User: The target is ferredoxin--NADP reductase from Lactococcus lactis subsp. lactis.

Target sequence: MQELDLIIVGAGPVGLYAAFYAGMRGLSVAIIESAQVPGGQPQNLYPEKLIYDIAGLPAVTGADLTKNLLEQLAQISHRLFLGESVQKIEKEEGIFSVTTDKSTRRAKGVLLTTGAGLLKPRKLGIDNEETLANEGKISYFITSLKEFEGKNVAVFGGGDSALDWSLMLEKVAKNVHLVHRRTAFRGHEITVDRVMNSNVQVHTPYTFSNLIENELELKKIKSEESLNFSIDKILVNYGFLTNQVTLAENLEVSRNGRVKADSMMQSNIEGLYVAGDASDYPGKMPLMSVGFGEAVHAINAMTKKLEFDHPLRGGHSSSIF

Starting minibinder sequence: MKELKKLNTDGEYFFLRLGGTEMILDQEQMIIFAKFIEKNGLPEIMKVTFEPITKEEAEELRK

Predicted complex (target, then binder):
Amino acid sequence: MQELDLIIVGAGPVGLYAAFYAGMRGLSVAIIESAQVPGGQPQNLYPEKLIYDIAGLPAVTGADLTKNLLEQLAQISHRLFLGESVQKIEKEEGIFSVTTDKSTRRAKGVLLTTGAGLLKPRKLGIDNEETLANEGKISYFITSLKEFEGKNVAVFGGGDSALDWSLMLEKVAKNVHLVHRRTAFRGHEITVDRVMNSNVQVHTPYTFSNLIENELELKKIKSEESLNFSIDKILVNYGFLTNQVTLAENLEVSRNGRVKADSMMQSNIEGLYVAGDASDYPGKMPLMSVGFGEAVHAINAMTKKLEFDHPLRGGHSSSIF
Amino acid sequence: MKELKKLNTDGEYFFLRLGGTEMILDQEQMIIFAKFIEKNGLPEIMKVTFEPITKEEAEELRK
């Protein structure tokens, strides 16, 4: 494979969609993904979780989203490299060299869709948490809803993920207890309303106090009040800590390690773009729907720059249709 | 892609097409990808082809 127009790093939803859109714009594209399968976090961590906020899809699982994106992507010619980890991105004379643990490839532009980087779940913070997690009593994500069927489940968290999982678990679990240390949830108002109108038992403001076998004790904030109930499984949705690996020398990142981007989703390095959770800018929303739009902005900007610098003639332009 | 395990008699590498998507997979990756497709399902209209290739061919195609 010779010099490409674009290398996309990451085959999560945003990367898959970006590759499709770039192909529709007539760019030659390869995708490099460190995982052994495409689909990113929705596929690998939340394959059965319903996603409600993708335009045109009333409700779609992470696995079905991946299937749909692969079908869309299959309409254009491209290479997908699985099981390769990008380690370094260098630019020389206007051309990028993307080095993985297996190869080096060249492209006129690069789009980072690497997500939040290496993920470590934020923990409940109890002494035997690791043992309970290894036994399957505590989980930080759900890969199969079958594990929760007929079970008494406690969900800890106050964001969209905790709310969404509580509603999905309600459909299969025996009982669902949603526990948050503040009265107000951080999730979307419509999702909060759905939870409040469901059979999910909401406990706020409460925190974890104790767990002995299957007896969970909660303690009310600034109070001696406690609640006890039987549980079989605990899901902790406190979010994740991230470590971004610096992929390019002098790449500007924000304090949270995400790549700083301008209004065209370009980094401080000309021709190196970023979309999805890997990006940061004033007003950034870490939503998949936003990431899809960011991909469109990045690809459009890259296409116009390539057309200006290298007016399309001959063989490459023949792939536009 | 059901039965991909049965087709793995001679090749250590495979060239896989899912419509316009092209992948160069080794034997273990092919098994993993087949399981992924079995679990997720294929889109009904997607054409799937694969062929065993040599290590040298795989290395050339990965450049």
């Amino acid at each position: 494979m010779q010099e490409l127009d674009l290398i996309i790093v990451g085959a999560g939803p945003v990367g898959l969609y970006a590759a499709f859109y770039a192909g529709m714009r007539g760019l030659s594209v390869a995708i490099i993904e460190s995982a052994q399968v495409p689909g990113g976090q929705p596929q690998n961590l939340y394959p059965e979780k319903l996603i409600y906020d993708i335009a045109g899809l009333p409700a779609v699982t992470g696995a079905d989203l991946t299937k749909n994106l692969l079908e869309q992507l299959a309409q254009i010619s491209h290479r997908l490299f699985l099981g390769e980890s990008v380690q370094k991105i260098e630019k020389e004379e206007g051309i990028f060299s993307v080095t993985t643990d297996k190869s080096t490839r060249r492209a006129k532009g690069v789009l980072l869709t690497t997500g939040a980087g290496l993920l470590k779940p934020r923990k409940l913070g109890i002494d035997n948490e690791e043992t309970l997690a290894n036994e399957g009593k505590i989980s930080y994500f759900i890969t199969s809803l079958k594990e929760f069927e007929g079970k008494n489940v406690a969900v800890f968290g106050g964001g969209d993920s905790a709310l969404d999982w509580s509603l999905m678990l309600e459909k299969v679990a025996k009982n669902v207890h949603l526990v948050h240390r503040r009265t107000a949830f951080r999730g979307h108002e419509i999702t909060v309303d759905r939870v409040m109108n469901s059979n999910v038992q909401v406990h706020t403001p409460y925190t974890f106090s104790n767990l002995i076998e299957n007896e969970l004790e909660l303690k009310k904030i600034k109070s001696e009040e406690s609640l006890n109930f039987s549980i079989d499984k605990i899901l902790v949705n406190y979010g994740f800590l991230t470590n971004q690996v610096t992929l390019a020398e002098n790449l500007e990142v924000s304090r949270n390690g995400r790549v700083k981007a301008d209004s065209m989703m370009q980094s401080n390095i000309e021709g190196l773009y970023v979309a999805g959770d890997a990006s940061d800018y004033p007003g950034k929303m870490p939503l998949m729907s936003v990431g899809f739009g960011e991909a469109v902005h990045a690809i459009n900007a890259m296409t116009k720059k390539l057309e200006f610098d290298h007016p399309l003639r001959g063989g490459h332009s023949s792939s536009i249709f | 892609m059901k039965e991909l395990k049965k087709l793995n008699t001679d090749g250590e590498y495979f060239f896989l097409r899912l419509g316009g998507t092209e992948m160069i997979l080794d034997q273990e990756q092919m098994i993993i990808f087949a399981k992924f497709i079995e679990k997720n399902g294929l889109p009904e209209i997607m054409k799937v082809t694969f062929e065993p290739i040599t290590k040298e061919e795989a290395e050339e195609l990965r450049k």

Reply: All structures and binding effects discussed here are computed, not measured.

User: What does M46V do in a loop of the binder?

Reply: It is predicted to leave binding about the same. Met46 rests against the target's Glu71, and the shorter, branched valine keeps that contact while adding one with Ala74. Either nonpolar side chain seems to serve, and the starting design remains the parent sequence.

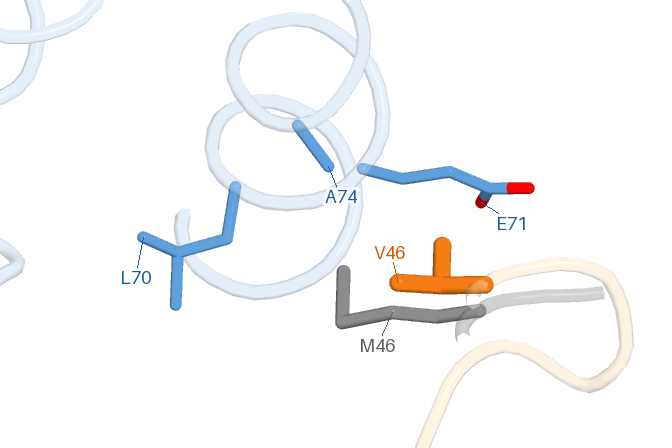
M46V beside the target's Leu70, Glu71 and Ala74, with the old side chain in gray, the new one in orange and target residues in blue. Here and below, any dashes link polar atoms that lie close in one sampled model; a bond that most other predictions lack is treated as absent in the text.

User: And I45V, next door?

Reply: The predicted effect is neutral. Isoleucine and valine both just graze the target's Glu71, so removing a methyl group probably sacrifices little. Ile45 stays.

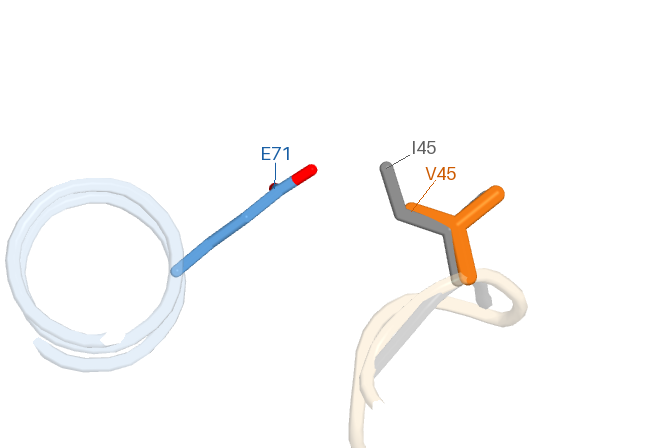
I45V with the target's Glu71.

User: K5D reverses a charge in the binder's first helix. How does it fare?

Reply: No real change in affinity is expected. Neither lysine nor aspartate makes a lasting contact with the target, which may be why the sign of the charge matters so little. The swap is not kept.

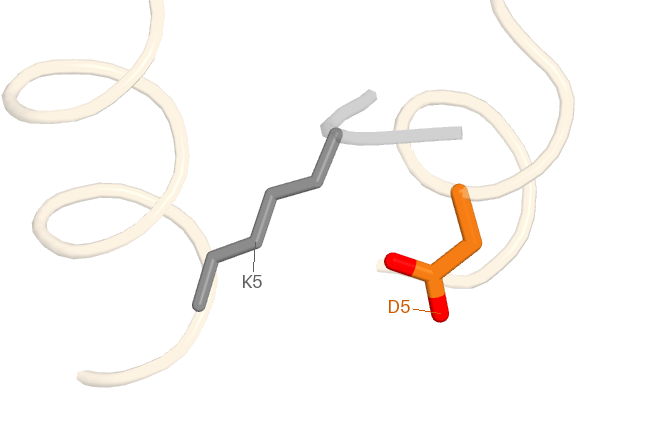
K5D, with the old binder laid onto the new pose and no target residue close enough to draw.

User: What about E60I in the third helix?

Reply: This variant is also predicted to bind much like the parent sequence. Glu60 has no steady partner on the target, and the hydrophobic isoleucine finds none either. Glutamate is retained.

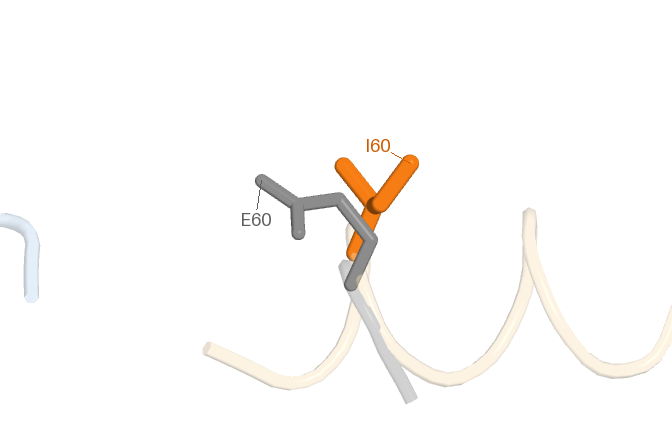
E60I, with no target residue close enough to draw.

User: What happens with F15M in the first strand?

Reply: Predicted binding is essentially unchanged. Phe15 only brushes the target's Arg79, and methionine loses that touch. The ring appears to contribute little to the interface, though it stays in the parent sequence.

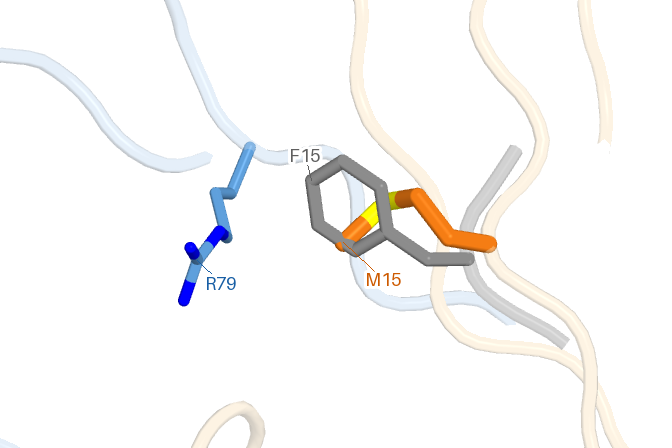
F15M with the target's Arg79.

User: And F36V in the second helix?

Reply: That swap is expected to reduce affinity. Phe36 spreads its ring across the target's Val37, Pro38, Gln43, Thr66 and Leu70, whereas valine reaches only Val37. The binder's Phe33 also loses its contact with the target's Leu82.

Hydrogen bonds shift as well: binder Asn40 exchanges one to the backbone of target Ala63 for one from its own backbone to Lys67, and binder Lys39 gains one to the backbone of target Thr143. These apparently cannot make up for leaving a largely nonpolar patch underfilled, so Phe36 stays.

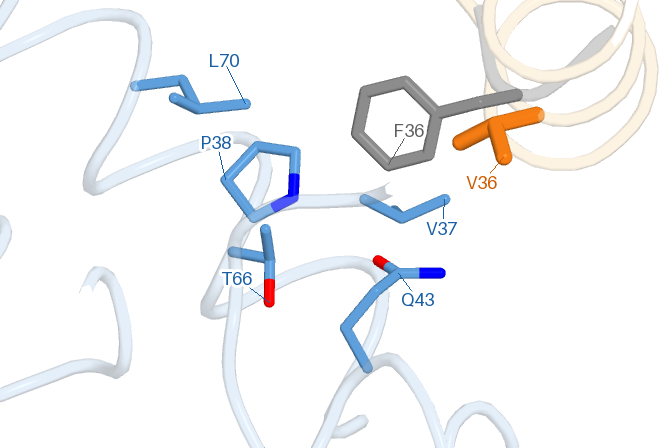
F36V among the target's Val37, Pro38, Gln43, Thr66 and Leu70.

User: How does R17K in the first strand compare?

Reply: Its predicted effect is negligible. The positive charge is preserved, and neither residue holds a contact with the target. Elsewhere, the binder's Arg62 no longer sits near the like charge of the target's Lys102, but no benefit shows. The parent sequence stands.

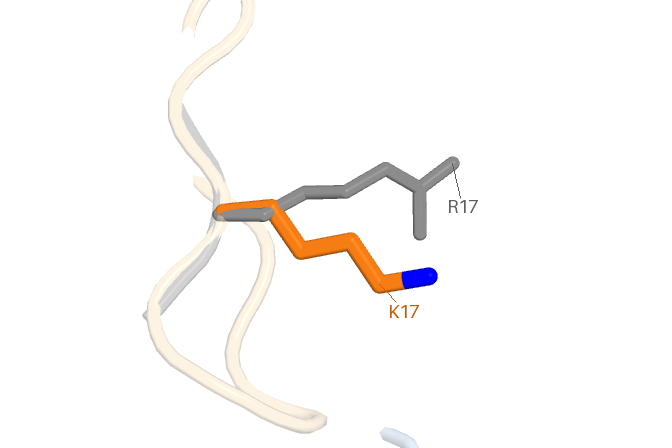
R17K, with no target residue close enough to draw.

User: What about its neighbor, with L18M?

Reply: Affinity is expected to hold about level. Leu18 lightly touches the target's Ala74, while the more flexible methionine settles against Leu70. That is a compatible hydrophobic pairing, but it brings no clear gain, and the swap is not adopted from this variant.

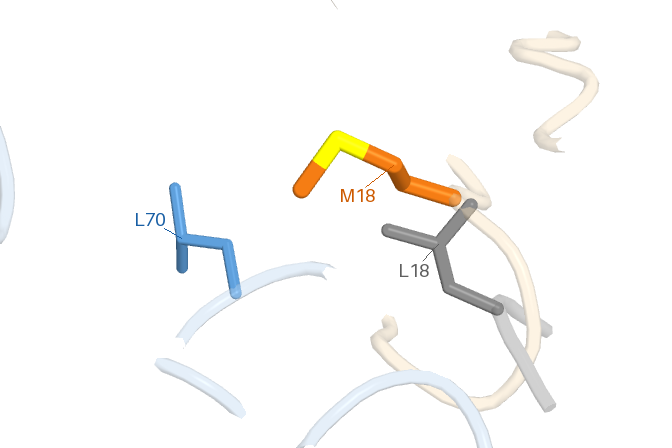
L18M with the target's Leu70.

User: F33V replaces another ring in the second helix. What is the result?

Reply: It is predicted neither to improve nor to impair binding. Phe33 lies against the target's Leu82, and valine makes only glancing contact with Leu82 and Gln36. This ring covers less of the target than Phe36 does, which may explain why the same substitution is tolerated here. Phe33 remains.

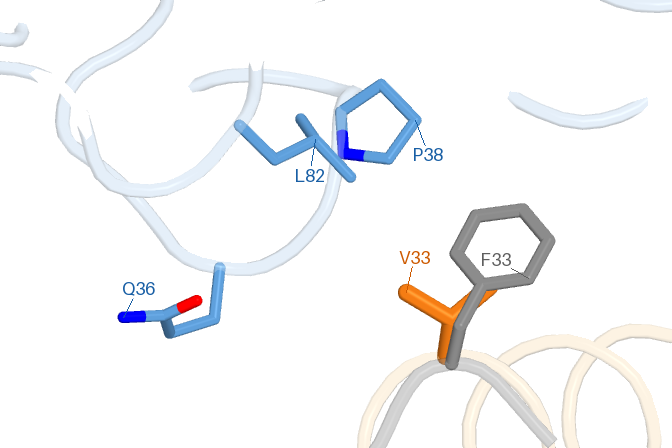
F33V near the target's Gln36, Pro38 and Leu82.

User: What if R62K and K63R are made together at the C-terminus?

Reply: The pair has a neutral predicted effect. Like Arg62, Lys62 leans on the target's Phe81 and hydrogen-bonds through its backbone to Arg105. It gives up a salt bridge with the target's Glu84 but also avoids the nearby positive charge of Lys102.

At binder position 63, lysine skims the target's Met1 and Arg105, while arginine forms a backbone-to-backbone hydrogen bond with Met1. These changes may cancel or may each be minor. Neither swap is carried forward.

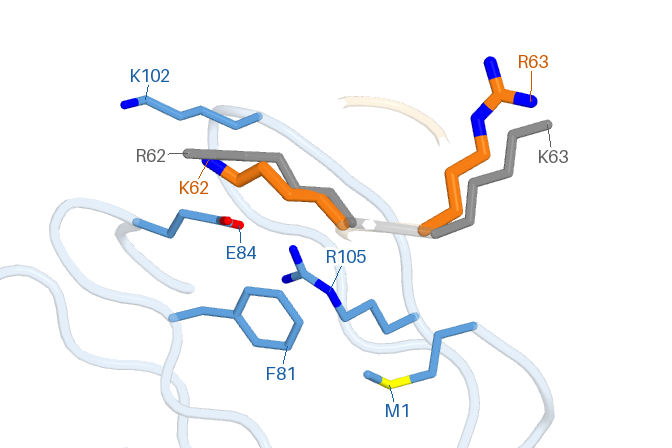
R62K and K63R with the target's Met1, Phe81, Glu84, Lys102 and Arg105.

User: What does P43E do, in the loop after the second helix?

Reply: It is predicted to improve binding. Pro43 sits against the target's Lys67 and Glu71, yet the glutamate replacing it has no steady target contact. The gains come at its neighbors: binder Leu42 now packs against the target's Lys67 and Leu70, and binder Glu44 forms a salt bridge with Lys67.

Proline restricts backbone geometry, so removing it plausibly lets the loop fit better against the target's helix. This variant becomes the parent sequence.

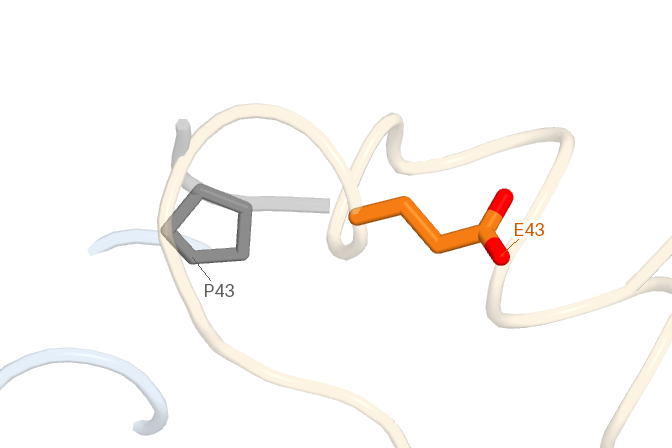
P43E, with the old binder laid onto the new pose and no target residue close enough to draw.

User: On that parent sequence, what about Q29D with N40H, both in the second helix?

Reply: Together, their predicted effect is negative. Gln29 hydrogen-bonds to the target's Gln36 and to the backbone of Leu82, and the shorter aspartate keeps only the first bond. His40 preserves asparagine's bond to the target's Gln43 but loses the one to the Ala63 backbone, instead resting on Ala63 and bonding through its own backbone to Lys67.

The binder's loop also loses two contacts, Leu42 with target Leu70 and Glu44 with target Lys67. Any of these losses could contribute, and neither swap can be blamed individually. Both are dropped.

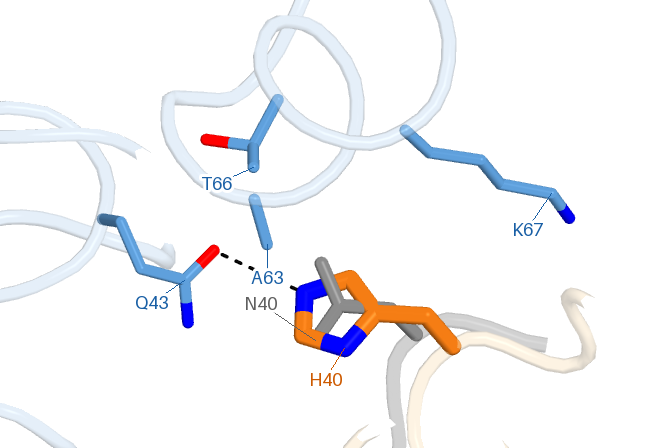
N40H, one of the two swaps, with the target's Gln43, Ala63, Thr66 and Lys67.

User: Back at binder position 15, how does F15Y do?

Reply: Little change in binding is predicted. Tyrosine, like methionine earlier, loses the faint touch on the target's Arg79. Binder Ile24, Gln29 and Glu44 also lose their contacts with target Arg79, Gln36 and Lys67, respectively, which suggests that none of those is essential. Phe15 stays.

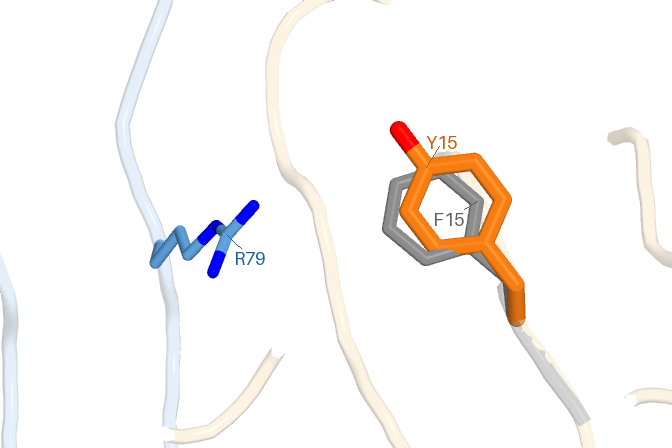
F15Y with the target's Arg79.

User: And T21L in the second strand?

Reply: The expected affinity is similar to that of the parent sequence. Thr21 hydrogen-bonds to the target's His78 and nestles against His78 and Leu80. Leucine cannot make that side-chain bond, but it keeps the packing and extends it to Leu73, while binder Met23 gains contact with target Leu82. The added hydrophobic contact may offset the lost bond. Threonine is kept.

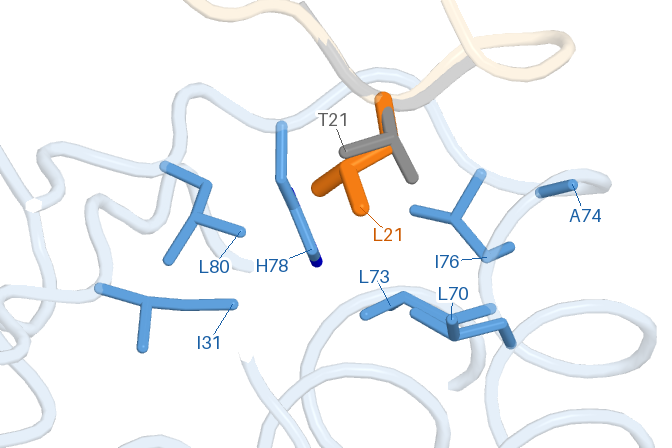
T21L among the target's Ile31, Leu70, Leu73, Ala74, Ile76, His78 and Leu80.

User: L61W puts a larger side chain in the third helix. What follows?

Reply: The predicted effect is about nil. Tryptophan retains Leu61's backbone hydrogen bond to the target's Arg79 and lays its ring against Arg79 and Phe81. However, Arg79 loses its salt bridge with binder Glu22 and its contact with binder Ile24. The ring seems to trade one set of contacts for another, and Leu61 remains.

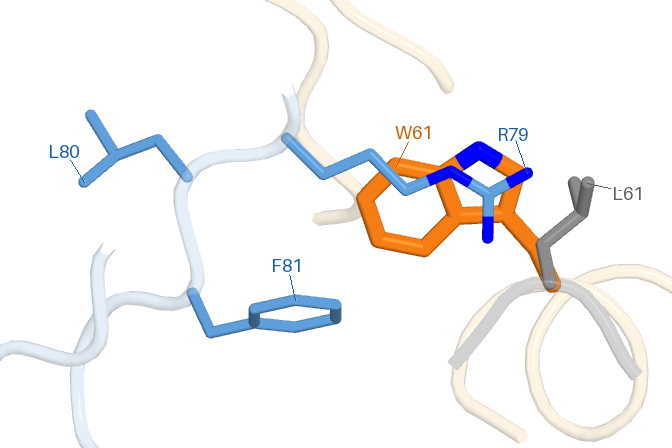
L61W with the target's Arg79, Leu80 and Phe81.

User: What about T21E?

Reply: It is predicted to impair binding severely. Threonine's contacts with the target's His78 and Leu80 have no counterpart to compare, because the variant cannot be placed on the target with confidence.

Leucine is tolerated here, so neither a longer side chain nor the loss of the hydroxyl seems a sufficient explanation. More likely, a charged carboxylate is costly to bury near the target's Leu73 and Leu80. The parent sequence keeps Thr21.

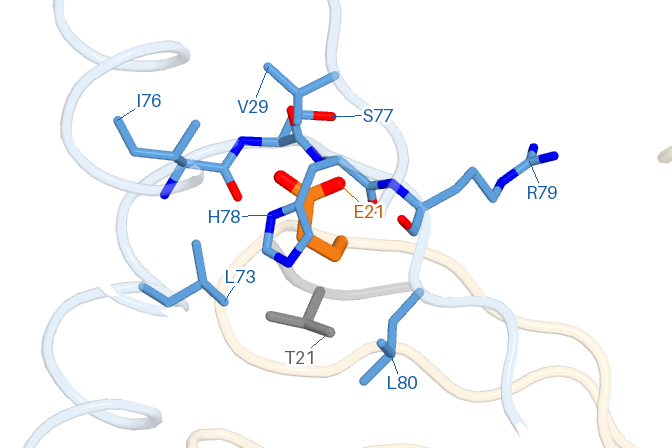
T21E laid onto the earlier design's pose, with the target's Val29, Leu73, Ile76, Ser77, His78, Arg79 and Leu80.

User: How does L18M combined with N40L fare?

Reply: This combination is expected to enhance affinity. Met18 lightly touches the target's Leu70 as well as Ala74. Leu40 gives up asparagine's hydrogen bonds to the target's Gln43 and Ala63 backbone, packing against Ala63 and bonding through its own backbone to Lys67. Binder Met23 gains contact with target Leu82, while the bond from binder Gln29 to target Gln36 and the salt bridge from binder Glu44 to target Lys67 disappear.

Nonpolar contact may suit this area better than polar groups that must shed water to bind. L18M alone is neutral on the starting design, but no variant isolates N40L, so the credit belongs to the pair. Both swaps enter the parent sequence.

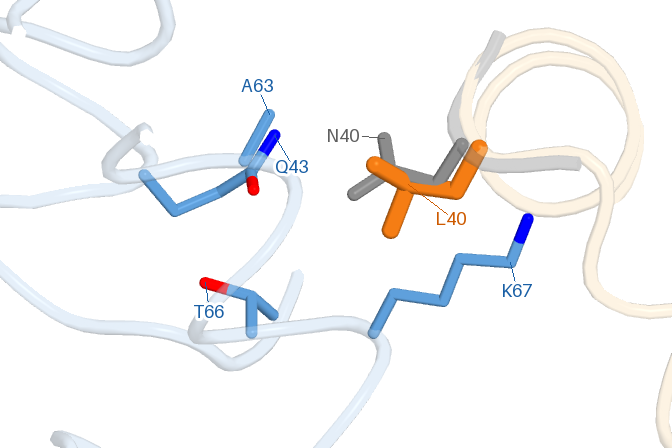
N40L, one of the two swaps, with the target's Gln43, Ala63, Thr66 and Lys67.

User: Which design is best overall?

Reply: The one carrying L18M, N40L and P43E. Its predicted improvement over the start is large, and its interface is modelled with confidence.

Final sequence: MKELKKLNTDGEYFFLRMGGTEMILDQEQMIIFAKFIEKLGLEEIMKVTFEPITKEEAEELRK

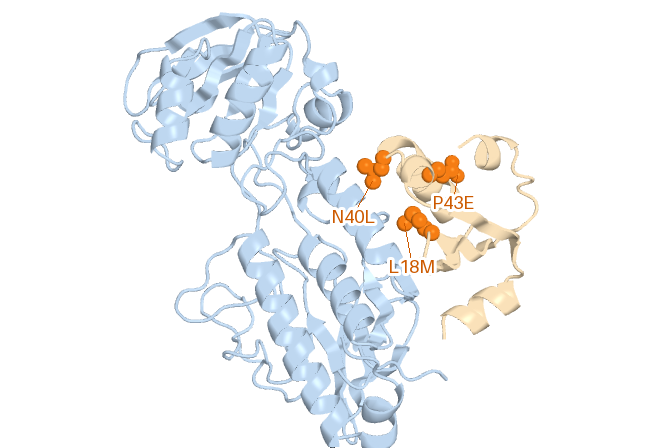
The final complex, with the target in pale blue, the binder in pale orange and side chains that differ from the start as orange spheres.

User: What does this target want from a binder?

Reply: The predictions favor a binder that pairs with the target's strand and covers the nonpolar surface beside it. Binder Gly20 and Glu22 make backbone hydrogen bonds to the target's Ala74, His78 and Leu80, with Met23 covering Leu80 and Leu82 and Gln29 bonding to the Leu82 backbone. Between Gly20 and Glu22, an uncharged residue such as threonine or leucine fits.

Binder position 36 favors a large hydrophobic side chain, such as phenylalanine, spanning the target's Val37, Pro38, Gln43 and Leu70. Leu40, in combination with Met18, suits the area near target Ala63. Glutamate is preferred to proline at binder position 43, apparently letting Leu42 join Ile45 and Met46 against the target's Lys67, Leu70 and Glu71.

The swaps tried at binder positions 5, 15, 17, 33, 45, 46 and 60 to 63 make little predicted difference. The changes to avoid are a negative charge at position 21, a small side chain at 36, and Asp29 paired with His40.